The binder covers a surface made largely of loops on the Immunity protein 35 domain-containing protein of Flavobacterium columnare. Basic side chains lie beside a tyrosine, a phenylalanine and a valine sit among polar neighbors, and a short stretch of threonine and serine ends in an isoleucine.

The target sequence is: MLTDQEMLKVAERYLEKRKGTKTIDVIIEGIYKKPYGNIYSYQSKDYIDTGNFNKSLVGNAPFLVEKETGRVVQFSTSTILEEEIKAYENGTIGKSLDLYWYPDEDRFDYK

The starting minibinder, 76 residues long, is: MEKYRLSIEFLPGGTVKVTVETDDRRTAAFVKVKDREQAKQAAVKLFLNVLDGDPLEPYDVDDYSFSVDPDGVIFQ

Predicted structure:
Amino acid sequence: MLTDQEMLKVAERYLEKRKGTKTIDVIIEGIYKKPYGNIYSYQSKDYIDTGNFNKSLVGNAPFLVEKETGRVVQFSTSTILEEEIKAYENGTIGKSLDLYWYPDEDRFDYK
Amino acid sequence: MEKYRLSIEFLPGGTVKVTVETDDRRTAAFVKVKDREQAKQAAVKLFLNVLDGDPLEPYDVDDYSFSVDPDGVIFQ
Repeated sequence: MLTDQEMLKVAERYLEKRKGTKTIDVIIEGIYKKPYGNIYSYQSKDYIDTGNFNKSLVGNAPFLVEKETGRVVQFSTSTILEEEIKAYENGTIGKSLDLYWYPDEDRFDYK
Repeated sequence: MEKYRLSIEFLPGGTVKVTVETDDRRTAAFVKVKDREQAKQAAVKLFLNVLDGDPLEPYDVDDYSFSVDPDGVIFQ
């Protein structure tokens, strides 16, 4: 089982992976803890530091780092976070090619 | 030309629900805004996110040109 610090490290690696070669800096702006892992929200550092709304991200859905495995689950923007959490907990979360990220293999997958 | 329906719903506390909808999917975001201009910017940002699919792009609305008509947004 991962600690809070280990899950945070996975979350930061995931954001760096998603960022790729882009120049945007993102920071984690919120943590929502669940028994099965931590859910992270993120935002543009420029927006947080300056309040310049034009630099803000919209459509940047949160993601879960699973406590047992460190697997990342990318929530969808198709609805609000509460509905995505319910879908995850019920095993009905929608499929996508980038739904899961496996940090040990650095691999995206849908199953 | 694909049609998109954009909507903005103003909620208490300066939050808007912005929605982009096509025939087969609906995307929404809840965004805290200071005024109507930011509400419009949030809707445009979500729309561009739906088109391009990059959640790590802020989509600076000043860099884009588009028009809006009663049936949706026409990307120029």

All structures here are computed, as are the effects on binding, and none has been checked by experiment. Mutations always refer to the binder, and each design is built from and compared with the best so far, the incumbent.

What happens with A42Q+L46V+P55H? In the binder's first helix, Ala42 rests against target Phe53 and Leu46 against target Val58, while loop residue Pro55 only grazes the target. Predicted binding is far weaker, and no reliable bound arrangement emerges. Glutamine may crowd the phenylalanine, or valine may fall short of its partner, but the mutations cannot be judged separately.

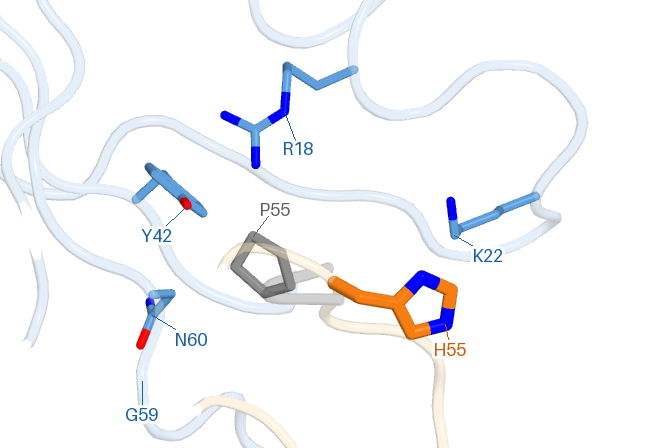
P55H overlaid on the earlier pose near target Arg18, Tyr42 and Asn60, with the old side chain gray, the new one orange and target residues blue. Here and below, any dashes link polar atoms that lie close in one sampled model; a bond that most other predictions lack is treated as absent in the text.

How does L56D+D63G fare? Binder loop residue Leu56 lies against target Arg18, Lys19 and Tyr42, whereas binder Asp63 has no lasting contact. The predicted effect is positive, and this design becomes the incumbent. The new Asp56 forms a salt bridge with target Arg18 and a hydrogen bond to target Tyr42, and binder Asp62 now meets target Asn54. A carboxylate plausibly suits this basic patch better than leucine, though Gly63 may contribute by freeing the loop.

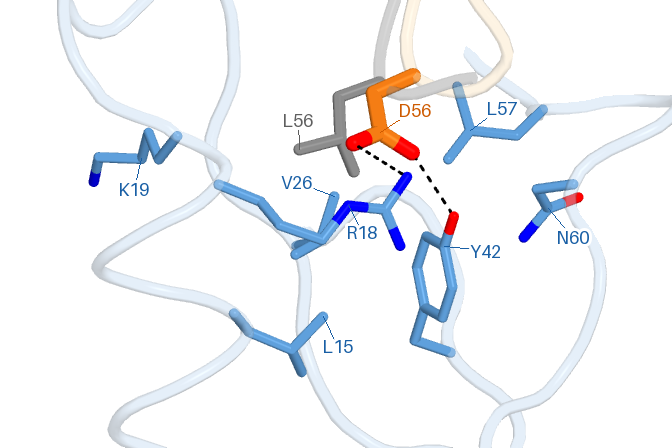
L56D among target Arg18, Lys19 and Tyr42.

What should we expect of A28V+F30L+Q41M? In the incumbent, Ala28 and Phe30 on the third strand make no consistent contact, and helix residue Gln41 touches target Phe53. Predicted binding is stronger, so all three carry forward. Val28 makes a backbone-to-backbone hydrogen bond with target Thr77 and leans on target Thr79, Leu30 meets target Ile80, and Met41 spans target Phe53 and Asn54. A better nonpolar fit is the likely shared benefit.

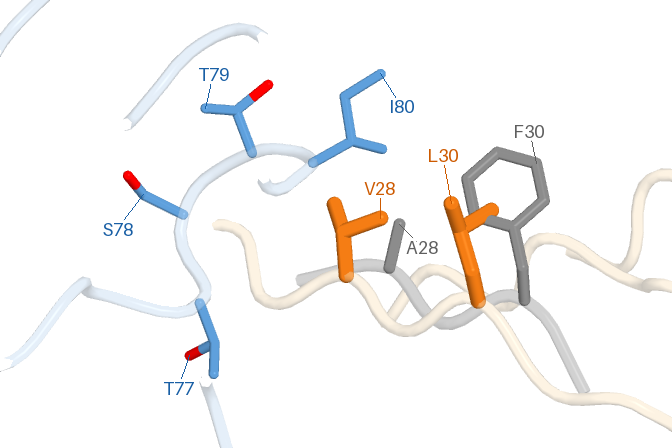
A28V+F30L beside target Thr77, Ser78, Thr79 and Ile80.

What does reversing a charge with K45E do? From the binder's helix, Lys45 contacts target Phe53, Asn54 and Val58 and hydrogen-bonds to the target backbone at Asn54 and Ser56. The mutation is predicted to be very harmful, leaving no trustworthy model of the complex. Lysine can donate hydrogen bonds to backbone carbonyls and glutamate cannot, which probably matters here.

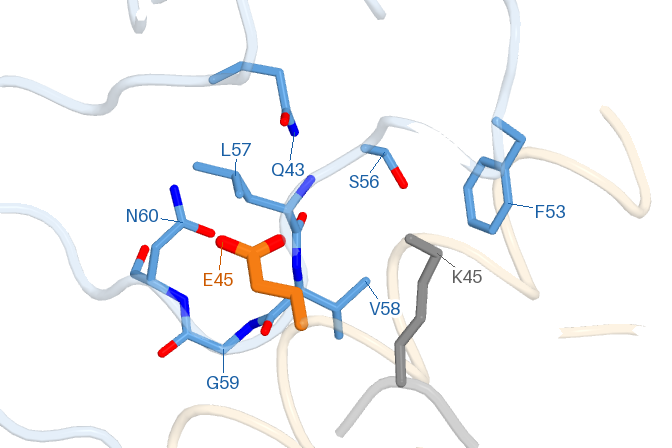
K45E overlaid on the earlier pose near target Phe53, Ser56 and Val58.

And what of E57I? Glu57, in the binder's loop, just brushes target Leu57. This is predicted to be helpful, and it joins the incumbent. Ile57 only skims target Lys22 and Leu57, while binder Asp60 loses its packing against target Asn54 and its salt bridge to target Lys55. The contacts do not explain the gain.

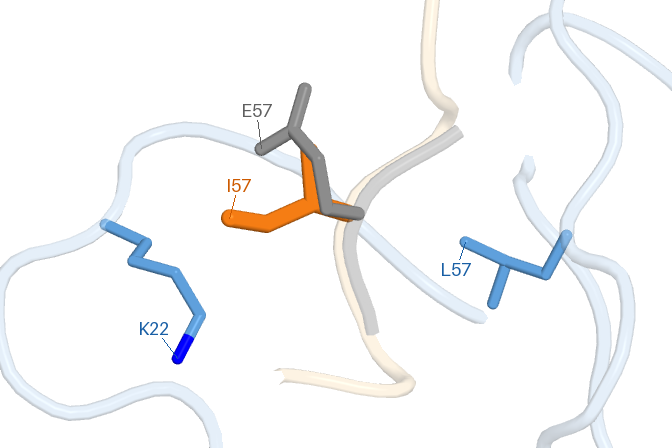
E57I with target Lys22 and Leu57.

How does the target take D56E, one methylene longer? Binder Asp56 pairs with target Arg18 and hydrogen-bonds to target Tyr42. Predicted binding is much weaker, so aspartate stays. Yet Glu56 keeps both interactions and also reaches target Lys22. The longer chain may pay in strain or lost flexibility, but the contacts alone show no cause.

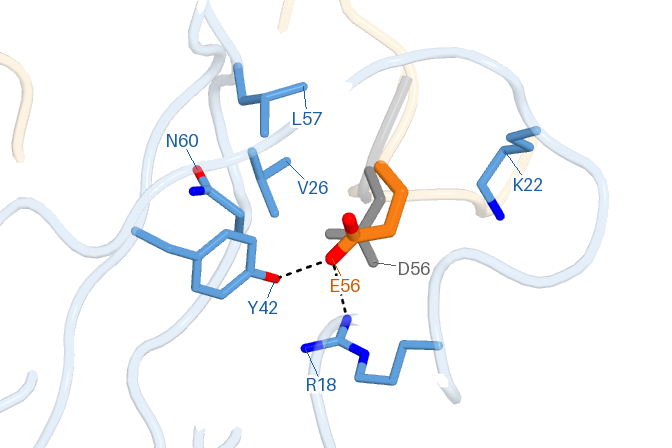
D56E with target Arg18, Lys22 and Tyr42.

Where does L46E lead? Leu46 on the binder's helix sits against target Val58. The predicted effect is strongly negative. Glu46 makes only glancing contact with target Val58 and Gly59, which suggests that a useful hydrophobic contact has been traded for a charge without a partner.

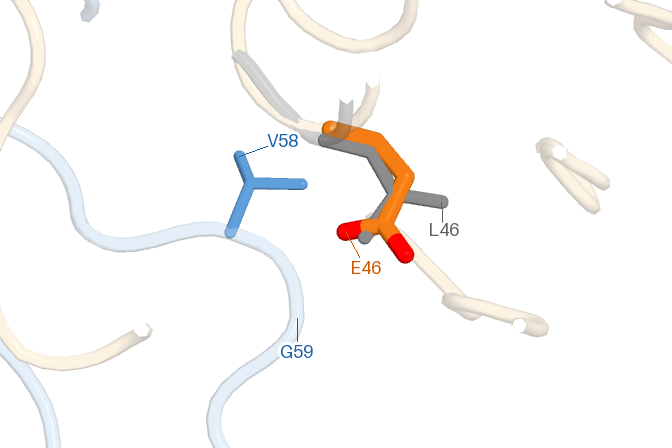
L46E beside target Val58 and Gly59.

Does F47Y+D62T+Q76N shift the balance? Of these binder residues, only loop residue Asp62 steadily engages the target, touching and hydrogen-bonding to its Asn54. Predicted binding is essentially unchanged, and the incumbent stands. Thr62 keeps the contact without the hydrogen bond, so that bond may be dispensable, unless the other mutations offset its loss.

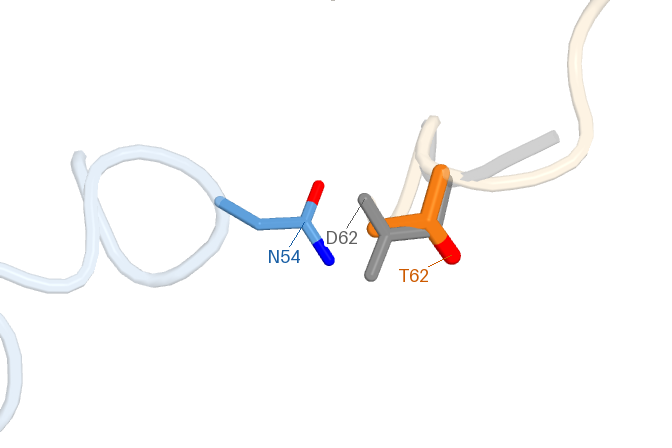
D62T next to target Asn54.

What comes of A29L+M41R+Y59K? Binder Met41 lies across target Phe53 and Asn54, strand residue Ala29 grazes target Val58 and Gly59, and loop residue Tyr59 brushes target Asn54. Together the mutations are predicted to be very harmful. Leu29 now presses on target Val58, but Arg41 keeps only target Phe53. Despite small gains elsewhere, binder Val31 and Val33 both lose target Phe53, and Val31 loses target Val58 too. Perhaps the bulkier leucine props the strand away, though the new positive charges could also be responsible.

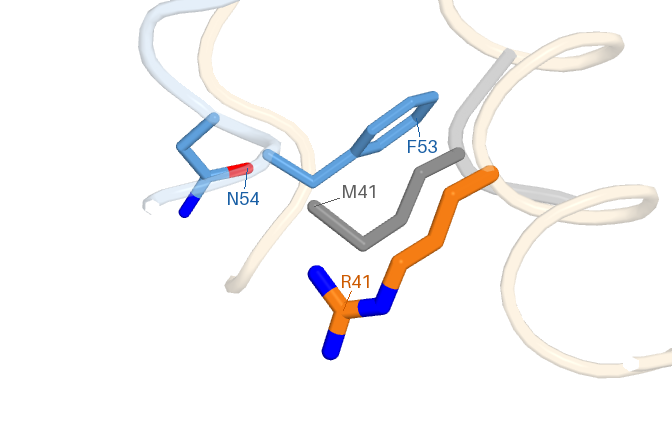
M41R with target Phe53 and Asn54.

How about V28E+K45H+D56N? Binder Val28 holds target Thr77 and Thr79, binder Lys45 bonds to the target backbone, and binder Asp56 engages target Arg18 and Tyr42. Predicted binding falls sharply, and the binder cannot be placed with certainty. Any of the three could contribute, since glutamate charges a nonpolar contact, histidine lacks lysine's reach, and asparagine cannot form a salt bridge.

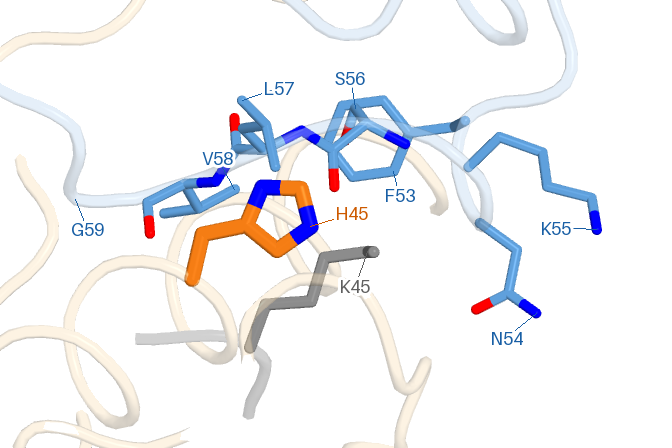
K45H overlaid on the earlier pose near target Asn54, Ser56 and Val58.

What follows from trimming a side chain with T27A? Thr27, on the binder's third strand, has only a light contact with target Thr77. Predicted binding is weaker. Ala27 keeps that light touch, but binder Val31 loses target Val58. Threonine favors strand conformations more than alanine does, so the cost may lie in how the strand is held.

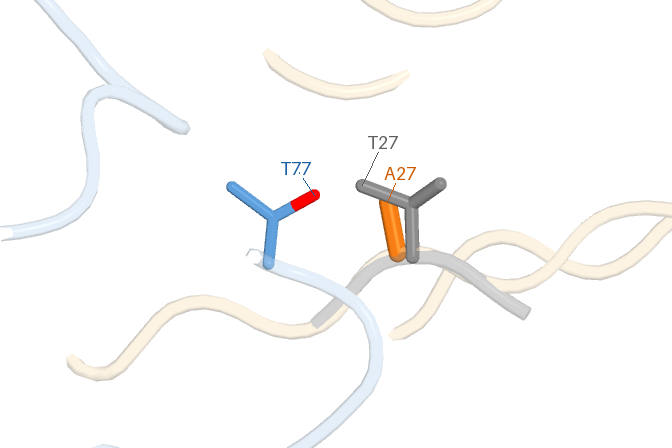
T27A beside target Thr77.

What is the effect of V68L+P70G? Neither Val68 nor Pro70, both binder loop residues, stays in contact with the target. The pair is predicted to be harmless but brings no gain, and it is not kept. The replacements make no lasting contact either, which probably explains the tolerance.

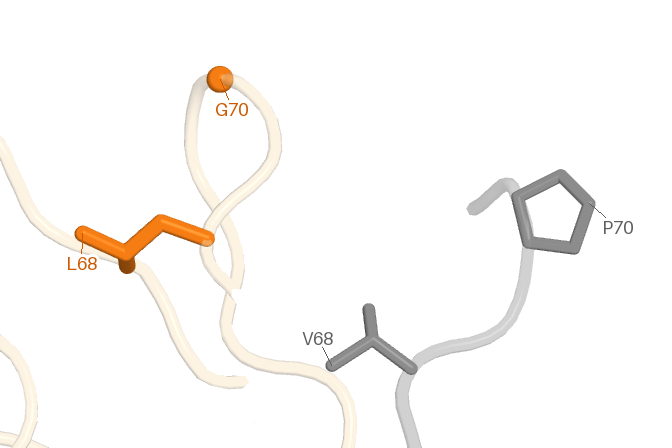
V68L+P70G with the old binder overlaid on the new pose and no target residue near enough to draw.

How do the larger side chains of D54W+P58M perform? In the binder's loop, Asp54 forms a salt bridge with target Lys22, and Pro58 nestles against target Ile24, Lys55 and Leu57. The predicted effect is large and negative. Trp54 finds target Lys22, Val26 and Tyr42, but Met58 holds nothing steadily. Binder Asp56 loses its salt bridge and hydrogen bond, and binder Pro55 leaves target Asn60. Added bulk, the missing proline or both seem to reshape the loop.

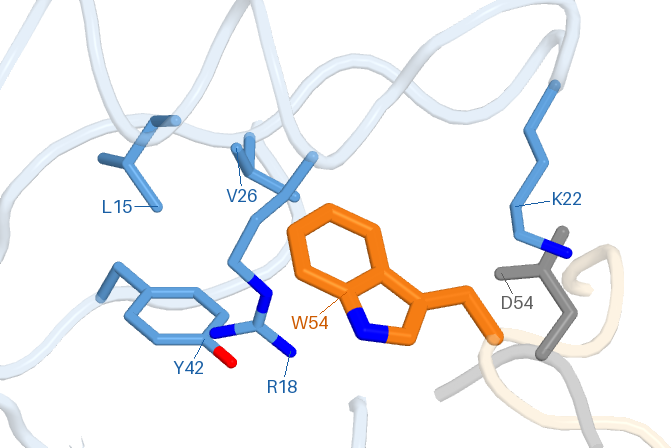
D54W near target Lys22, Val26 and Tyr42, with the old binder overlaid on the new pose.

What would you predict for K17L+K45L+N49T? Binder Lys17, on the second strand, skims target Ile80. From the helix, Lys45 bonds to the target backbone at Asn54 and Ser56, and binder Asn49 does so at target Val58. Predicted binding is far weaker, with no convincing bound pose. Replacing both helix donors is a plausible cause, though neither is tested alone here.

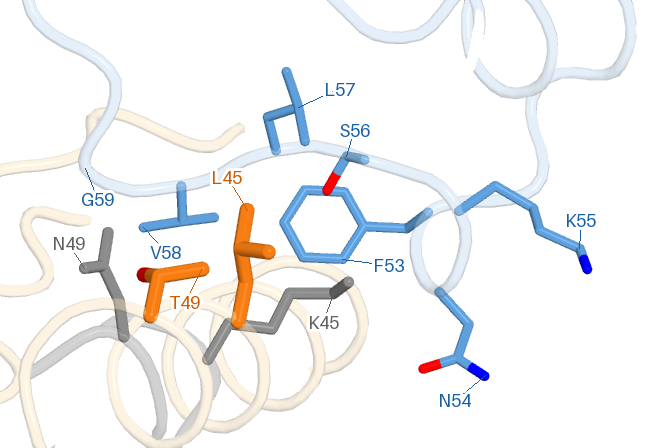
K45L+N49T overlaid on the earlier pose near target Asn54, Ser56 and Val58.

What if the combination is K45L+Y59R instead? Binder Lys45 has those same backbone bonds, and binder Tyr59 lightly touches target Asn54. This design is also predicted to be very harmful. Leu45 contacts target Phe53 and Val58, but its side chain cannot hydrogen-bond, and binder Asp60 and Val61 lose their bonds to target Asn54. Every design replacing Lys45 does badly, suggesting that its amine is needed, although only K45E isolates the position.

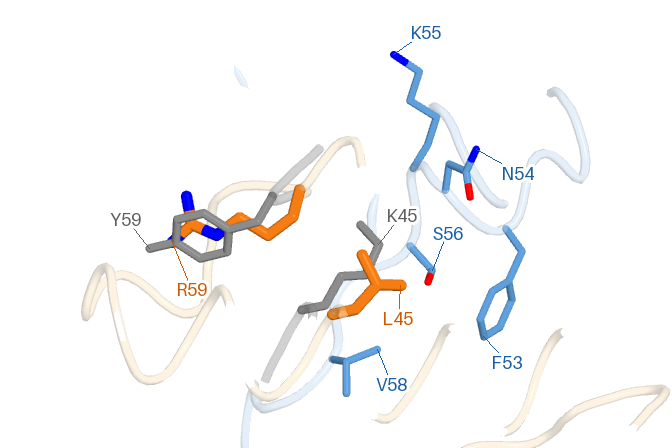
K45L+Y59R with target Phe53, Asn54 and Val58.

How does T22N+R26K turn out? Binder Thr22, on the second strand, has no regular target partner, while Arg26, on the third, hydrogen-bonds to the backbone of target Ser78. Predicted binding is much weaker. Lys26 lacks that bond, and binder Leu30 takes over target Thr77 and Thr79 from binder Val28. The strand appears to slip in register, so arginine may help position it, though an effect of Asn22 cannot be excluded.

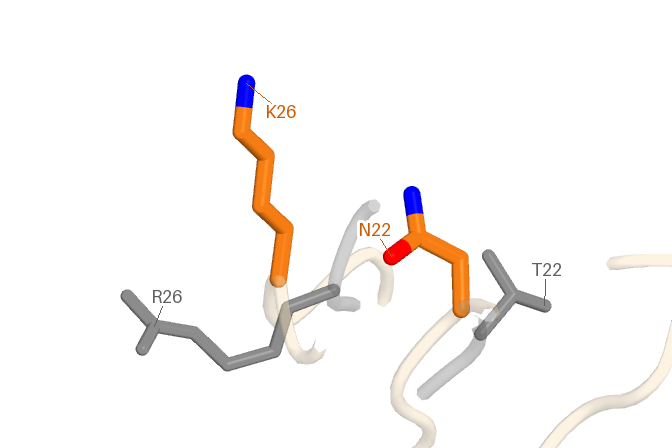
T22N+R26K with the old binder overlaid on the new pose and no target residue within drawing range.

What does Q38E+M41L+V61Y bring? Binder helix residues Gln38 and Met41 touch target Phe53, with Met41 also reaching target Asn54, to which binder loop residue Val61 bonds through its backbone. The predicted effect is strongly negative. Glu38 and Leu41 still meet the phenylalanine and Tyr61 keeps the bond, but Leu41 misses the asparagine. That small loss does not readily explain so large a drop.

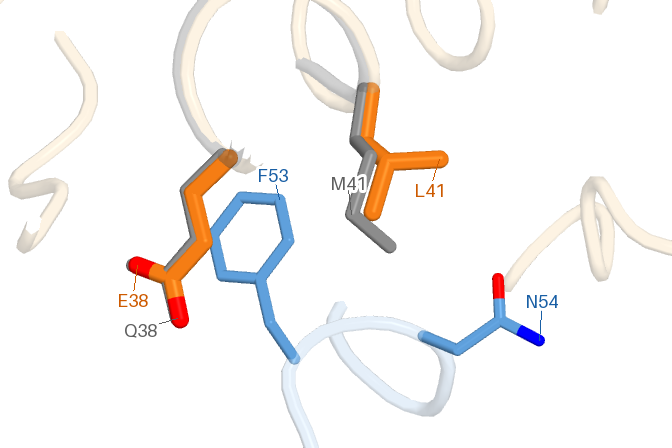
Q38E+M41L beside target Phe53 and Asn54.

The best design overall carries A28V+F30L+Q41M+L56D+E57I+D63G. Its predicted binding is far stronger than that of the starting binder, and its interface is modeled with confidence.

Its sequence is: MEKYRLSIEFLPGGTVKVTVETDDRRTVALVKVKDREQAKMAAVKLFLNVLDGDPDIPYDVDGYSFSVDPDGVIFQ

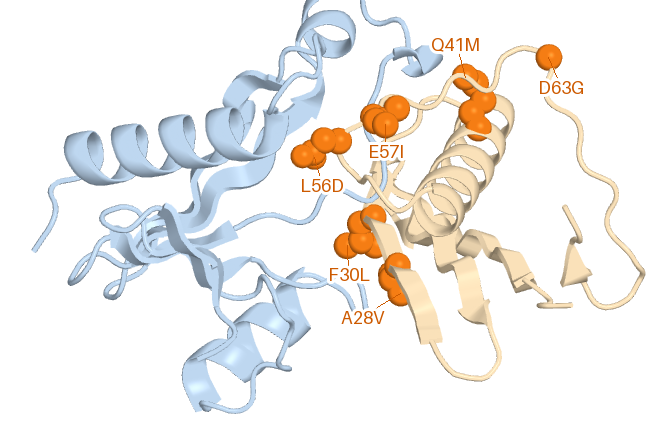
The final complex, with the target pale blue, the binder pale orange and side chains that differ from the start as orange spheres.

The predictions favor a binder that covers target Phe53 and Val58 with mostly nonpolar side chains, supplied here by Val31, Val33, Gln38, Met41, Ala42 and Leu46. Beside them, binder Lys45 and Asn49 offer hydrogen bonds to the target backbone, and binder residues 60 to 62 engage target Asn54. For the basic patch, they favor short acids, with binder Asp54 facing target Lys22 and binder Asp56 facing target Arg18 and Tyr42, in a loop that also carries Ile57 and Pro58. Along target Thr77 to Ile80, they favor a binder strand with Arg26 as a donor, threonine at 27, and aliphatic Val28 and Leu30.

The same predictions argue against replacing binder Lys45, putting an acid at 46 or lengthening the acid at 56. Less certainly, because the mutations come in groups, they also discourage added bulk at binder positions 29 and 54 and the loss of Arg26 or Pro58.